# Reading a nanobody interface with an Alteromonas DUF3224 protein

The site on this DUF3224 domain-containing protein from Alteromonas poses a mixed chemical problem. Its strands present methionines and other nonpolar side chains, while the neighboring loops mix prolines with acidic and polar groups. A nanobody has to cover the greasy parts without stranding a charge or a hydrogen-bonding group away from water.

Target sequence: MKKIVGEFDVELNPVEPTFMADDDNTVNRMTISKTYKGELSASGKGEMLSVVTPVQGSAGYVAMEIIKGSVEGKTGAFVVQHSGIMGPSGEALNIPIIPNSGSGELSGIVGSMQIKVNNGKHYYELEYGLQEPD

Starting nanobody: QVQLQESGGGLVQAGGSLRLSCKASGITIRLSVMTWYRQAPGKERELVALISPLGYTRTVDSVKGRFTISRDNVQNTVYLEMNNLKPEDTAVYYCNALDFEDFKSYWGQGTQVTVSS

A model of the two together, with the target as the first chain:
Amino acid sequence: MKKIVGEFDVELNPVEPTFMADDDNTVNRMTISKTYKGELSASGKGEMLSVVTPVQGSAGYVAMEIIKGSVEGKTGAFVVQHSGIMGPSGEALNIPIIPNSGSGELSGIVGSMQIKVNNGKHYYELEYGLQEPD
Amino acid sequence: QVQLQESGGGLVQAGGSLRLSCKASGITIRLSVMTWYRQAPGKERELVALISPLGYTRTVDSVKGRFTISRDNVQNTVYLEMNNLKPEDTAVYYCNALDFEDFKSYWGQGTQVTVSS
């Protein structure tokens, strides 16, 4: 498994969700457009669905994101799934690569991503490997 | 650096009005759920009103019809219009942003609202 790091730009656009909560929870839906820079040089496209609760610092989201471009010079695409939970005691964010979602030179890609934000700048850490097919 | 700066608090007579502002920098409020909370002395912090990225708003029953949340995405500022103020509205009012770009929550330092009878 290798680890690569870099910056990305993100554009989110709110869109109307297809359902609403009957209580004090607030449903939000957004489209995702990302530009990854560095050793991951790619575009990301996807959507997120979130719920913000009435309790401060309590929310959750899921997303699907297709990443297309190059990883250390290997060209292809792969898919990541986001799962994020924020609660009173902290947050947990998991962004695994969906198994068998790799294509082109990225066929067999496995791993996960981490995201950090510092002073409005977005950083990724991608830990990945290339698995041989069964 | 993300900063939320509240302003517009102060001392007002019962029945009066105030407009609170929360200016954001380092995030865009267009991509945040913006919430006003308040905390009176000796009490827990409570939600007052929120506004979603699509402009959906919610206010708690105790201030419904008296307080209105709104925002200006160009000025990157959220507002709380407070009308018909009562002594029980006396509290420190806090602005909160749940930012969807980084999925983090940020707080302002608060502004004091004091309603005298």

All structures and outcomes here are computed, with each substitution's effect inferred from a predicted complex and never measured. Numbering runs sequentially along each chain and follows no antibody scheme. Substitutions are always in the binder, and each mutant is compared with the template, the best design so far.

## The rim of the interface

Which is expected to bind more tightly, the template or a mutant changing tyrosine 56 to glycine and lysine 104 to isoleucine?

Prediction: The template, which stays in place. Position 56 in CDR2 has no steady target contact with either residue. In CDR3, Lys104 grazes target Met86, Glu91 and Val117, whereas isoleucine grazes only Met86. Losing a positive charge near Glu91 may matter, as may glycine's flexibility, but the two effects cannot be separated.

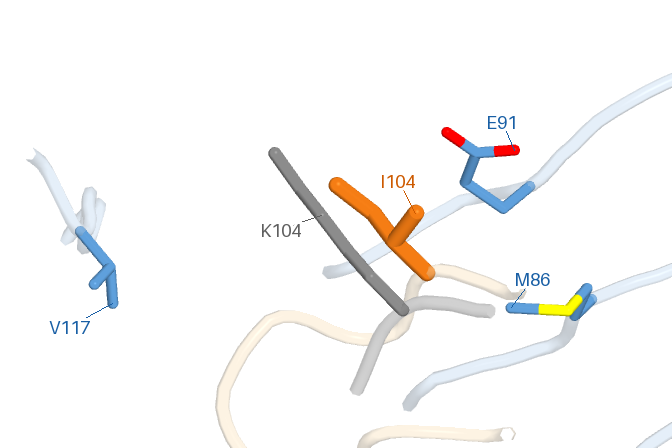
Lysine 104 to isoleucine beside target Met86, Glu91 and Val117, with the old side chain gray, the new one orange and target residues blue. Here and below, any dashes link polar atoms that lie close in one sampled model; the text follows the consensus of the predictions, so the two can differ.

What is the modelled binding outcome of changing arginine 30 to serine?

Prediction: No meaningful shift, so the template stands. This CDR1 arginine only brushes target Leu12, Asn13 and Pro14, and serine still brushes Pro14. The long, charged side chain appears to contribute little.

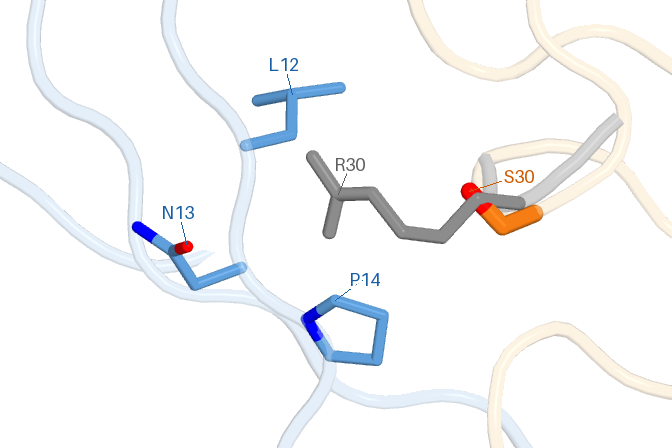
Arginine 30 to serine, with target Leu12, Asn13 and Pro14.

## CDR2 and the loop around target Glu16

Does changing serine 52 to aspartate and leucine 54 to phenylalanine strengthen predicted binding?

Prediction: No, it becomes far weaker, and the pair is dropped. In the template, Ser52 lies lightly against target Thr26 and Asn28, and Leu54 rests on target Pro14, Val15 and Glu16. The mutant has no reliable modelled placement, so its contacts cannot be read. Burying a carboxylate near an already acidic surface is one plausible cause.

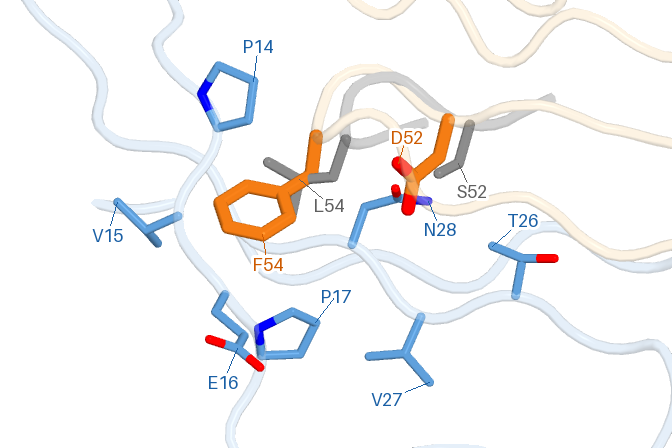
Serine 52 to aspartate and leucine 54 to phenylalanine, with target Pro14 to Pro17 and Thr26 to Asn28.

Would changing serine 52 to threonine and leucine 54 to tryptophan help or hurt the modelled interaction?

Prediction: Help, and this mutant becomes the template. Threonine, a methyl group larger than serine, settles against target Thr26, as does binder Leu50. Tryptophan gives up target Pro14 but spans Val15, Glu16, Pro17 and Met20, and hydrogen-bonds to the backbone of Val27. Either substitution could account for the gain on this evidence alone.

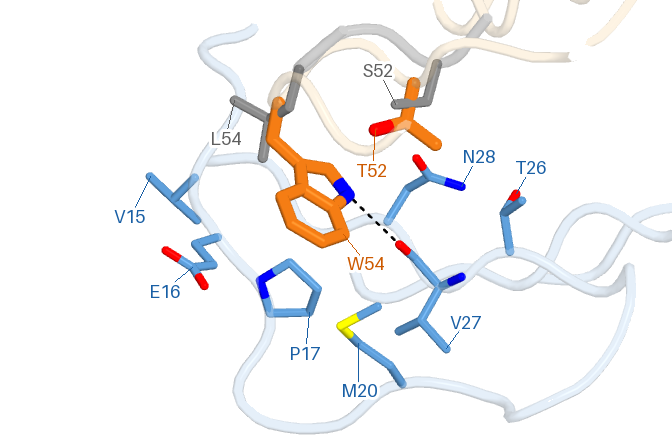
Serine 52 to threonine and leucine 54 to tryptophan, with target Val15 to Pro17, Met20 and Thr26 to Asn28.

True or false: changing tryptophan 54 back to leucine would favor binding in the model.

Prediction: False; binding is about the same, and Trp54 stays. Leucine returns to target Pro14, Val15 and Glu16, while binder Tyr56 picks up a hydrogen bond to Glu16. Since tryptophan's extra contacts are dispensable, Thr52 probably supplies much of the preceding gain.

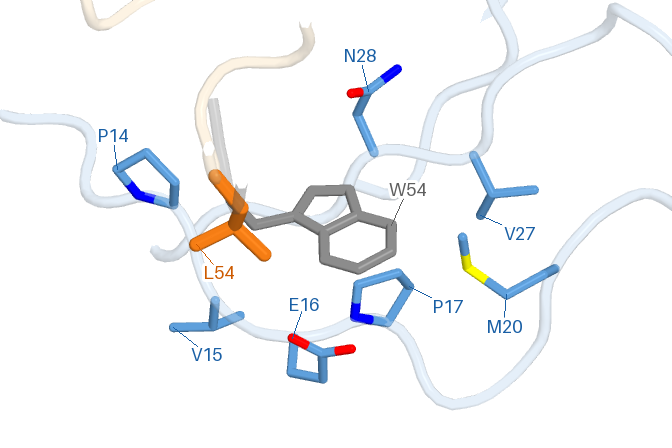
Tryptophan 54 to leucine, with target Pro14 to Pro17, Met20, Val27 and Asn28.

Might changing tryptophan 54 to lysine make this a weaker binder in the model?

Prediction: Yes, a weaker one, so the template is kept. Lysine touches the same target residues as leucine and adds a salt bridge to Glu16, but binder Thr52 loses its packing against target Thr26. An exposed ion pair may not repay the cost of laying a charge over a partly nonpolar patch.

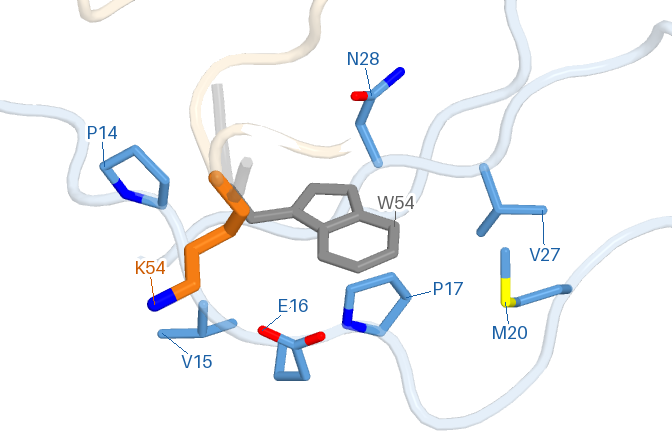
Tryptophan 54 to lysine, with target Pro14 to Pro17, Met20, Val27 and Asn28.

## CDR3 and the target's strands

Which should bind more tightly, the template or a mutant changing phenylalanine 103 to valine and serine 105 to leucine?

Prediction: The template, by a wide margin. Phe103 lies against target Met48, Tyr61 and Met86, whereas valine merely skims Met86 and Glu91. Leu105 presses on target Gly57, which serine only grazes. The lost aromatic surface is the likelier cause, although the substitutions are not tested apart.

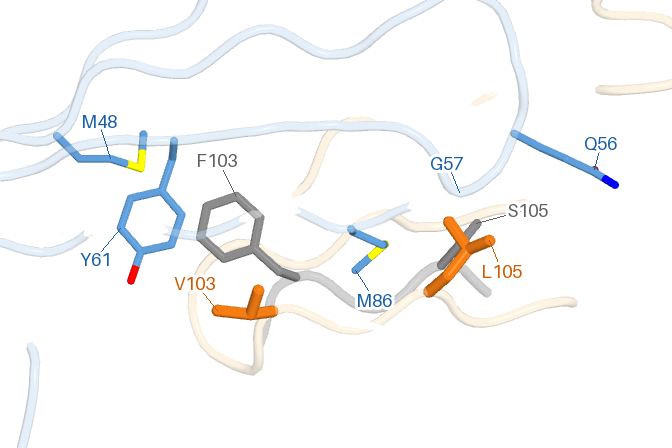
Phenylalanine 103 to valine and serine 105 to leucine, with target Met48, Gln56, Gly57, Tyr61 and Met86.

What happens to computed binding on changing glutamate 101 to lysine and phenylalanine 103 to tryptophan?

Prediction: It improves, and both substitutions enter the template. Where glutamate makes only glancing contact, Lys101 lies along target Val10 and His122 and forms a backbone hydrogen bond to His122. Binder Asp102 also bonds to that histidine. The larger ring of Trp103 keeps target Met48, Tyr61 and Met86 and adds Ala59 and Gly60. Both positions fit more closely, so neither can take sole credit.

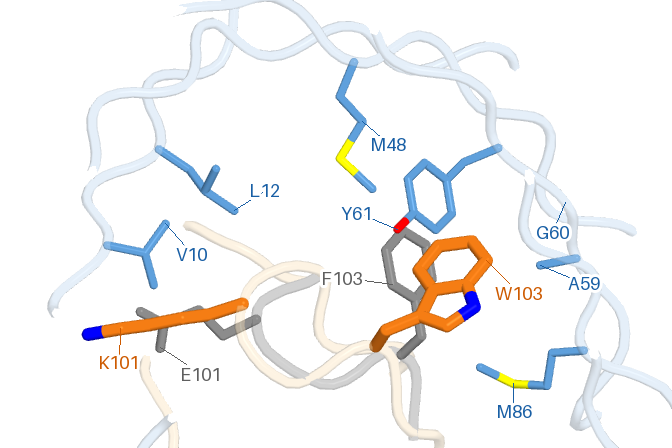
Glutamate 101 to lysine and phenylalanine 103 to tryptophan, with target Val10, Leu12, Met48, Ala59 to Tyr61 and Met86.

Does changing tryptophan 103 to methionine and lysine 104 to proline strengthen predicted binding?

Prediction: No, it falls sharply, and the template is unchanged. No dependable arrangement of the complex emerges. The mutant removes the broad ring covering target Met48, Tyr61 and Met86, and replaces a lightly engaged lysine with a residue that restricts the backbone. Either could disrupt CDR3.

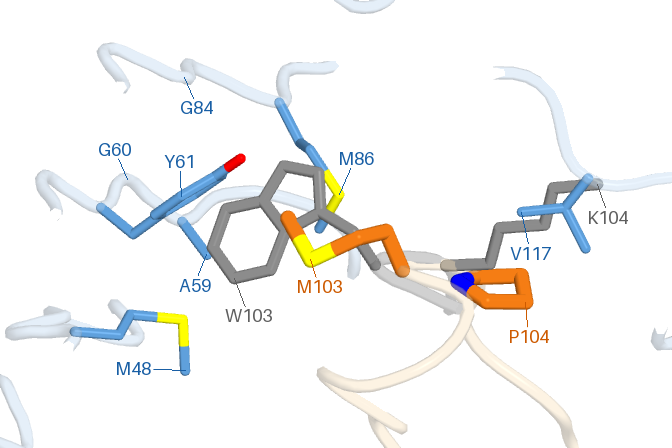
Tryptophan 103 to methionine and lysine 104 to proline, with target Met48, Ala59 to Tyr61, Gly84, Met86 and Val117.

Would changing phenylalanine 100 to leucine and tryptophan 103 to methionine help or hurt the modelled interaction?

Prediction: Hurt, severely, so neither is kept. Leu100 retains target Asn28 and Met30 but loses the phenyl ring's contacts with Met48, Ser50 and Val52. Met103 retains only target Tyr61 and Met86. Both replacements are hydrophobic, which suggests that size and shape matter here too.

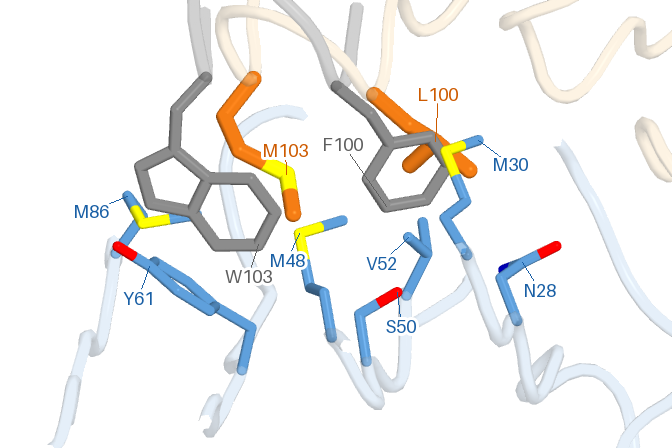
Phenylalanine 100 to leucine and tryptophan 103 to methionine, with target Asn28, Met30, Met48, Ser50, Val52, Tyr61 and Met86.

True or false: changing serine 105 to threonine would favor binding in the model.

Prediction: False; binding is essentially unaffected, and Ser105 stays. Threonine turns a light touch on target Met86 into firmer packing, while binder Trp103 loses contact with target Met48. The two changes may cancel.

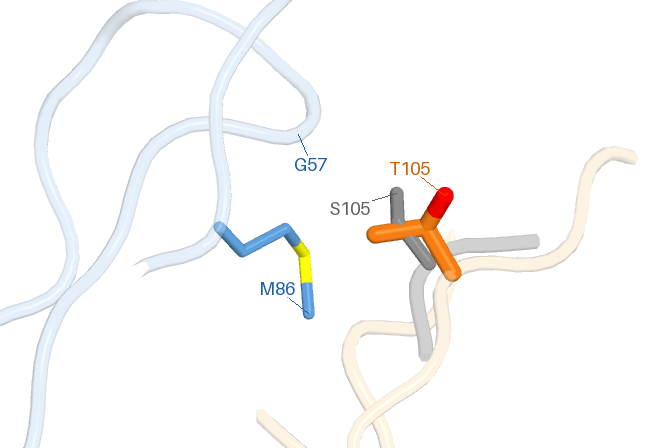
Serine 105 to threonine, with target Gly57 and Met86.

## Contacts across the CDR loops

Might changing arginine 30 to asparagine and leucine 31 to glutamine weaken predicted binding?

Prediction: Not weaker, just equivalent, and the template stands. Asn30, like arginine, barely reaches the target. Gln31 keeps leucine's contact with target Leu12 but loses Pro14. This edge of CDR1 seems to tolerate polar side chains.

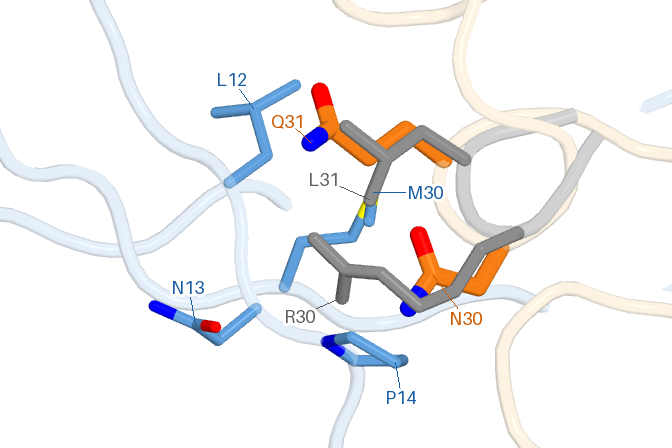
Arginine 30 to asparagine and leucine 31 to glutamine, with target Leu12, Asn13, Pro14 and Met30.

Which is expected to bind more tightly, the template or a mutant changing tryptophan 54 to valine and phenylalanine 100 to leucine?

Prediction: Neither; they look equivalent, so the template is retained. Val54 covers only target Pro14 and Val15, and Leu100 again covers only Asn28 and Met30. Binder Trp103, however, now reaches target Ser50, part of the vacated surface. Because Leu100 is tolerated here, the steep drop when it accompanies Met103 probably owes more to losing Trp103, or to losing both rings at once.

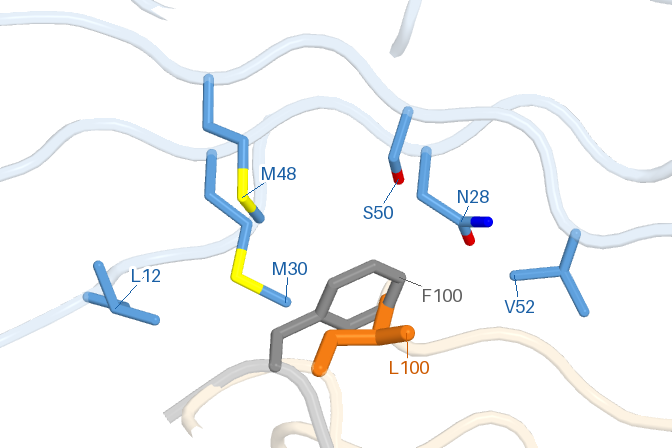
Phenylalanine 100 to leucine, with target Leu12, Asn28, Met30, Met48, Ser50 and Val52.

What is the modelled binding outcome of changing asparagine 96 to serine?

Prediction: An improvement, and Ser96 joins the template. At the base of CDR3, asparagine has no steady target contact, and serine only grazes target Gln56. The new hydrogen bonds form nearby, from binder Tyr37 to the backbone of target Gln56 and from binder Ser105 to that of target Gly57. The smaller side chain may let this target loop settle closer.

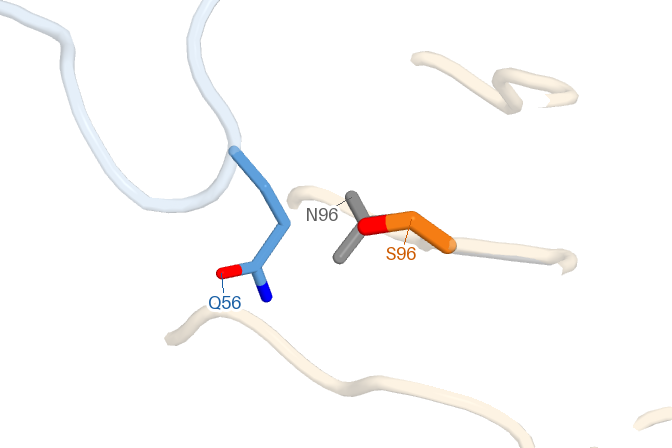
Asparagine 96 to serine, with target Gln56.

## CDR2 and the target's aspartate loop

Does changing arginine 58 to serine strengthen predicted binding?

Prediction: No, it becomes much weaker, and Arg58 stays. Arginine lies against target Asp23 and Asp24, hydrogen-bonding to the backbone of the first and forming a salt bridge with the second. Short, neutral serine holds neither. The binder shifts and loses contacts as far away as target Val52 and Gln56, suggesting that this charge anchors its orientation.

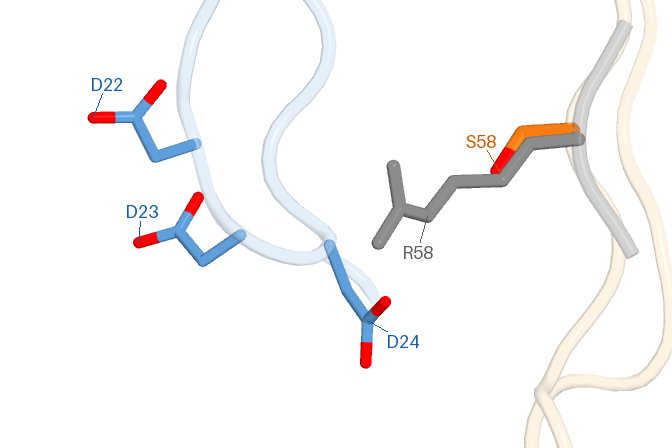
Arginine 58 to serine, with target Asp22, Asp23 and Asp24.

Would changing arginine 58 to lysine help or hurt the modelled interaction?

Prediction: Neither, really, and the template keeps arginine. Lysine preserves both the hydrogen bond to the backbone of target Asp23 and the salt bridge with Asp24. Reach and positive charge appear to matter more than the guanidinium group itself.

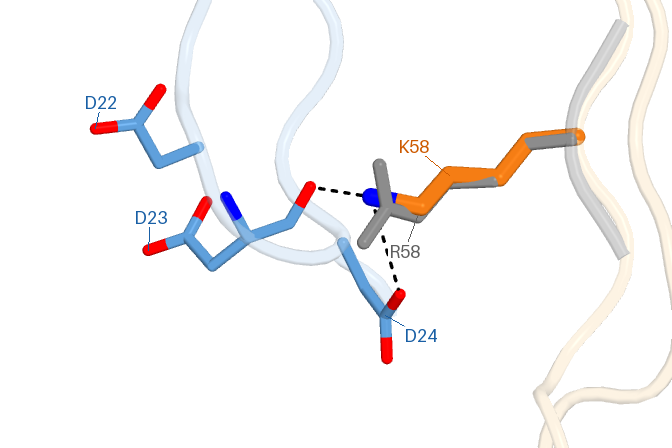
Arginine 58 to lysine, with target Asp22, Asp23 and Asp24.

## The whole interface

The best design overall carries serine 52 to threonine, leucine 54 to tryptophan, asparagine 96 to serine, glutamate 101 to lysine and phenylalanine 103 to tryptophan. Its interface is modelled with confidence, and its predicted binding is far better than that of the starting nanobody.

Final nanobody: QVQLQESGGGLVQAGGSLRLSCKASGITIRLSVMTWYRQAPGKERELVALITPWGYTRTVDSVKGRFTISRDNVQNTVYLEMNNLKPEDTAVYYCSALDFKDWKSYWGQGTQVTVSS

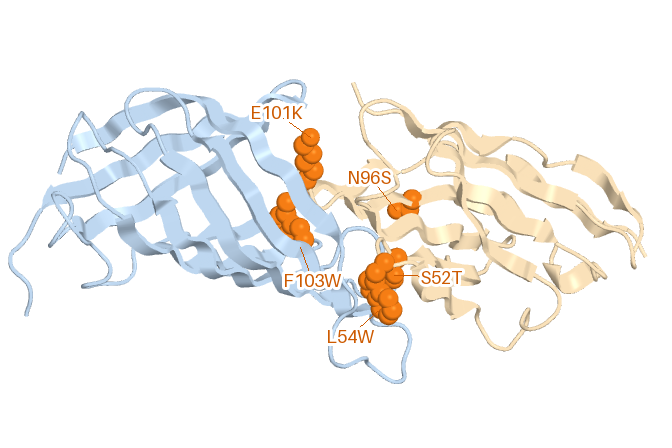
The final complex, with the target pale blue, the binder pale orange and the side chains that differ from the start as orange spheres.

The predictions favor two main anchors: a large aromatic at binder position 103, over target Met48, Tyr61 and Met86, and a long, positive side chain at 58, facing target Asp23 and Asp24. They also favor threonine at 52 against target Thr26, and a small serine at 96 beside target Gln56. Lys101, near target His122, is supported only together with Trp103.

Position 54 accepts nonpolar residues of several sizes, Phe100 can give way to leucine in a design with Trp103 and Val54, and positions 30 and 31 are forgiving. The predictions argue against a short, neutral residue at 58 or a lysine at 54. On the less certain evidence of paired substitutions, they also argue against aspartate at 52, a smaller nonaromatic residue at 103, and isoleucine or proline in place of Lys104.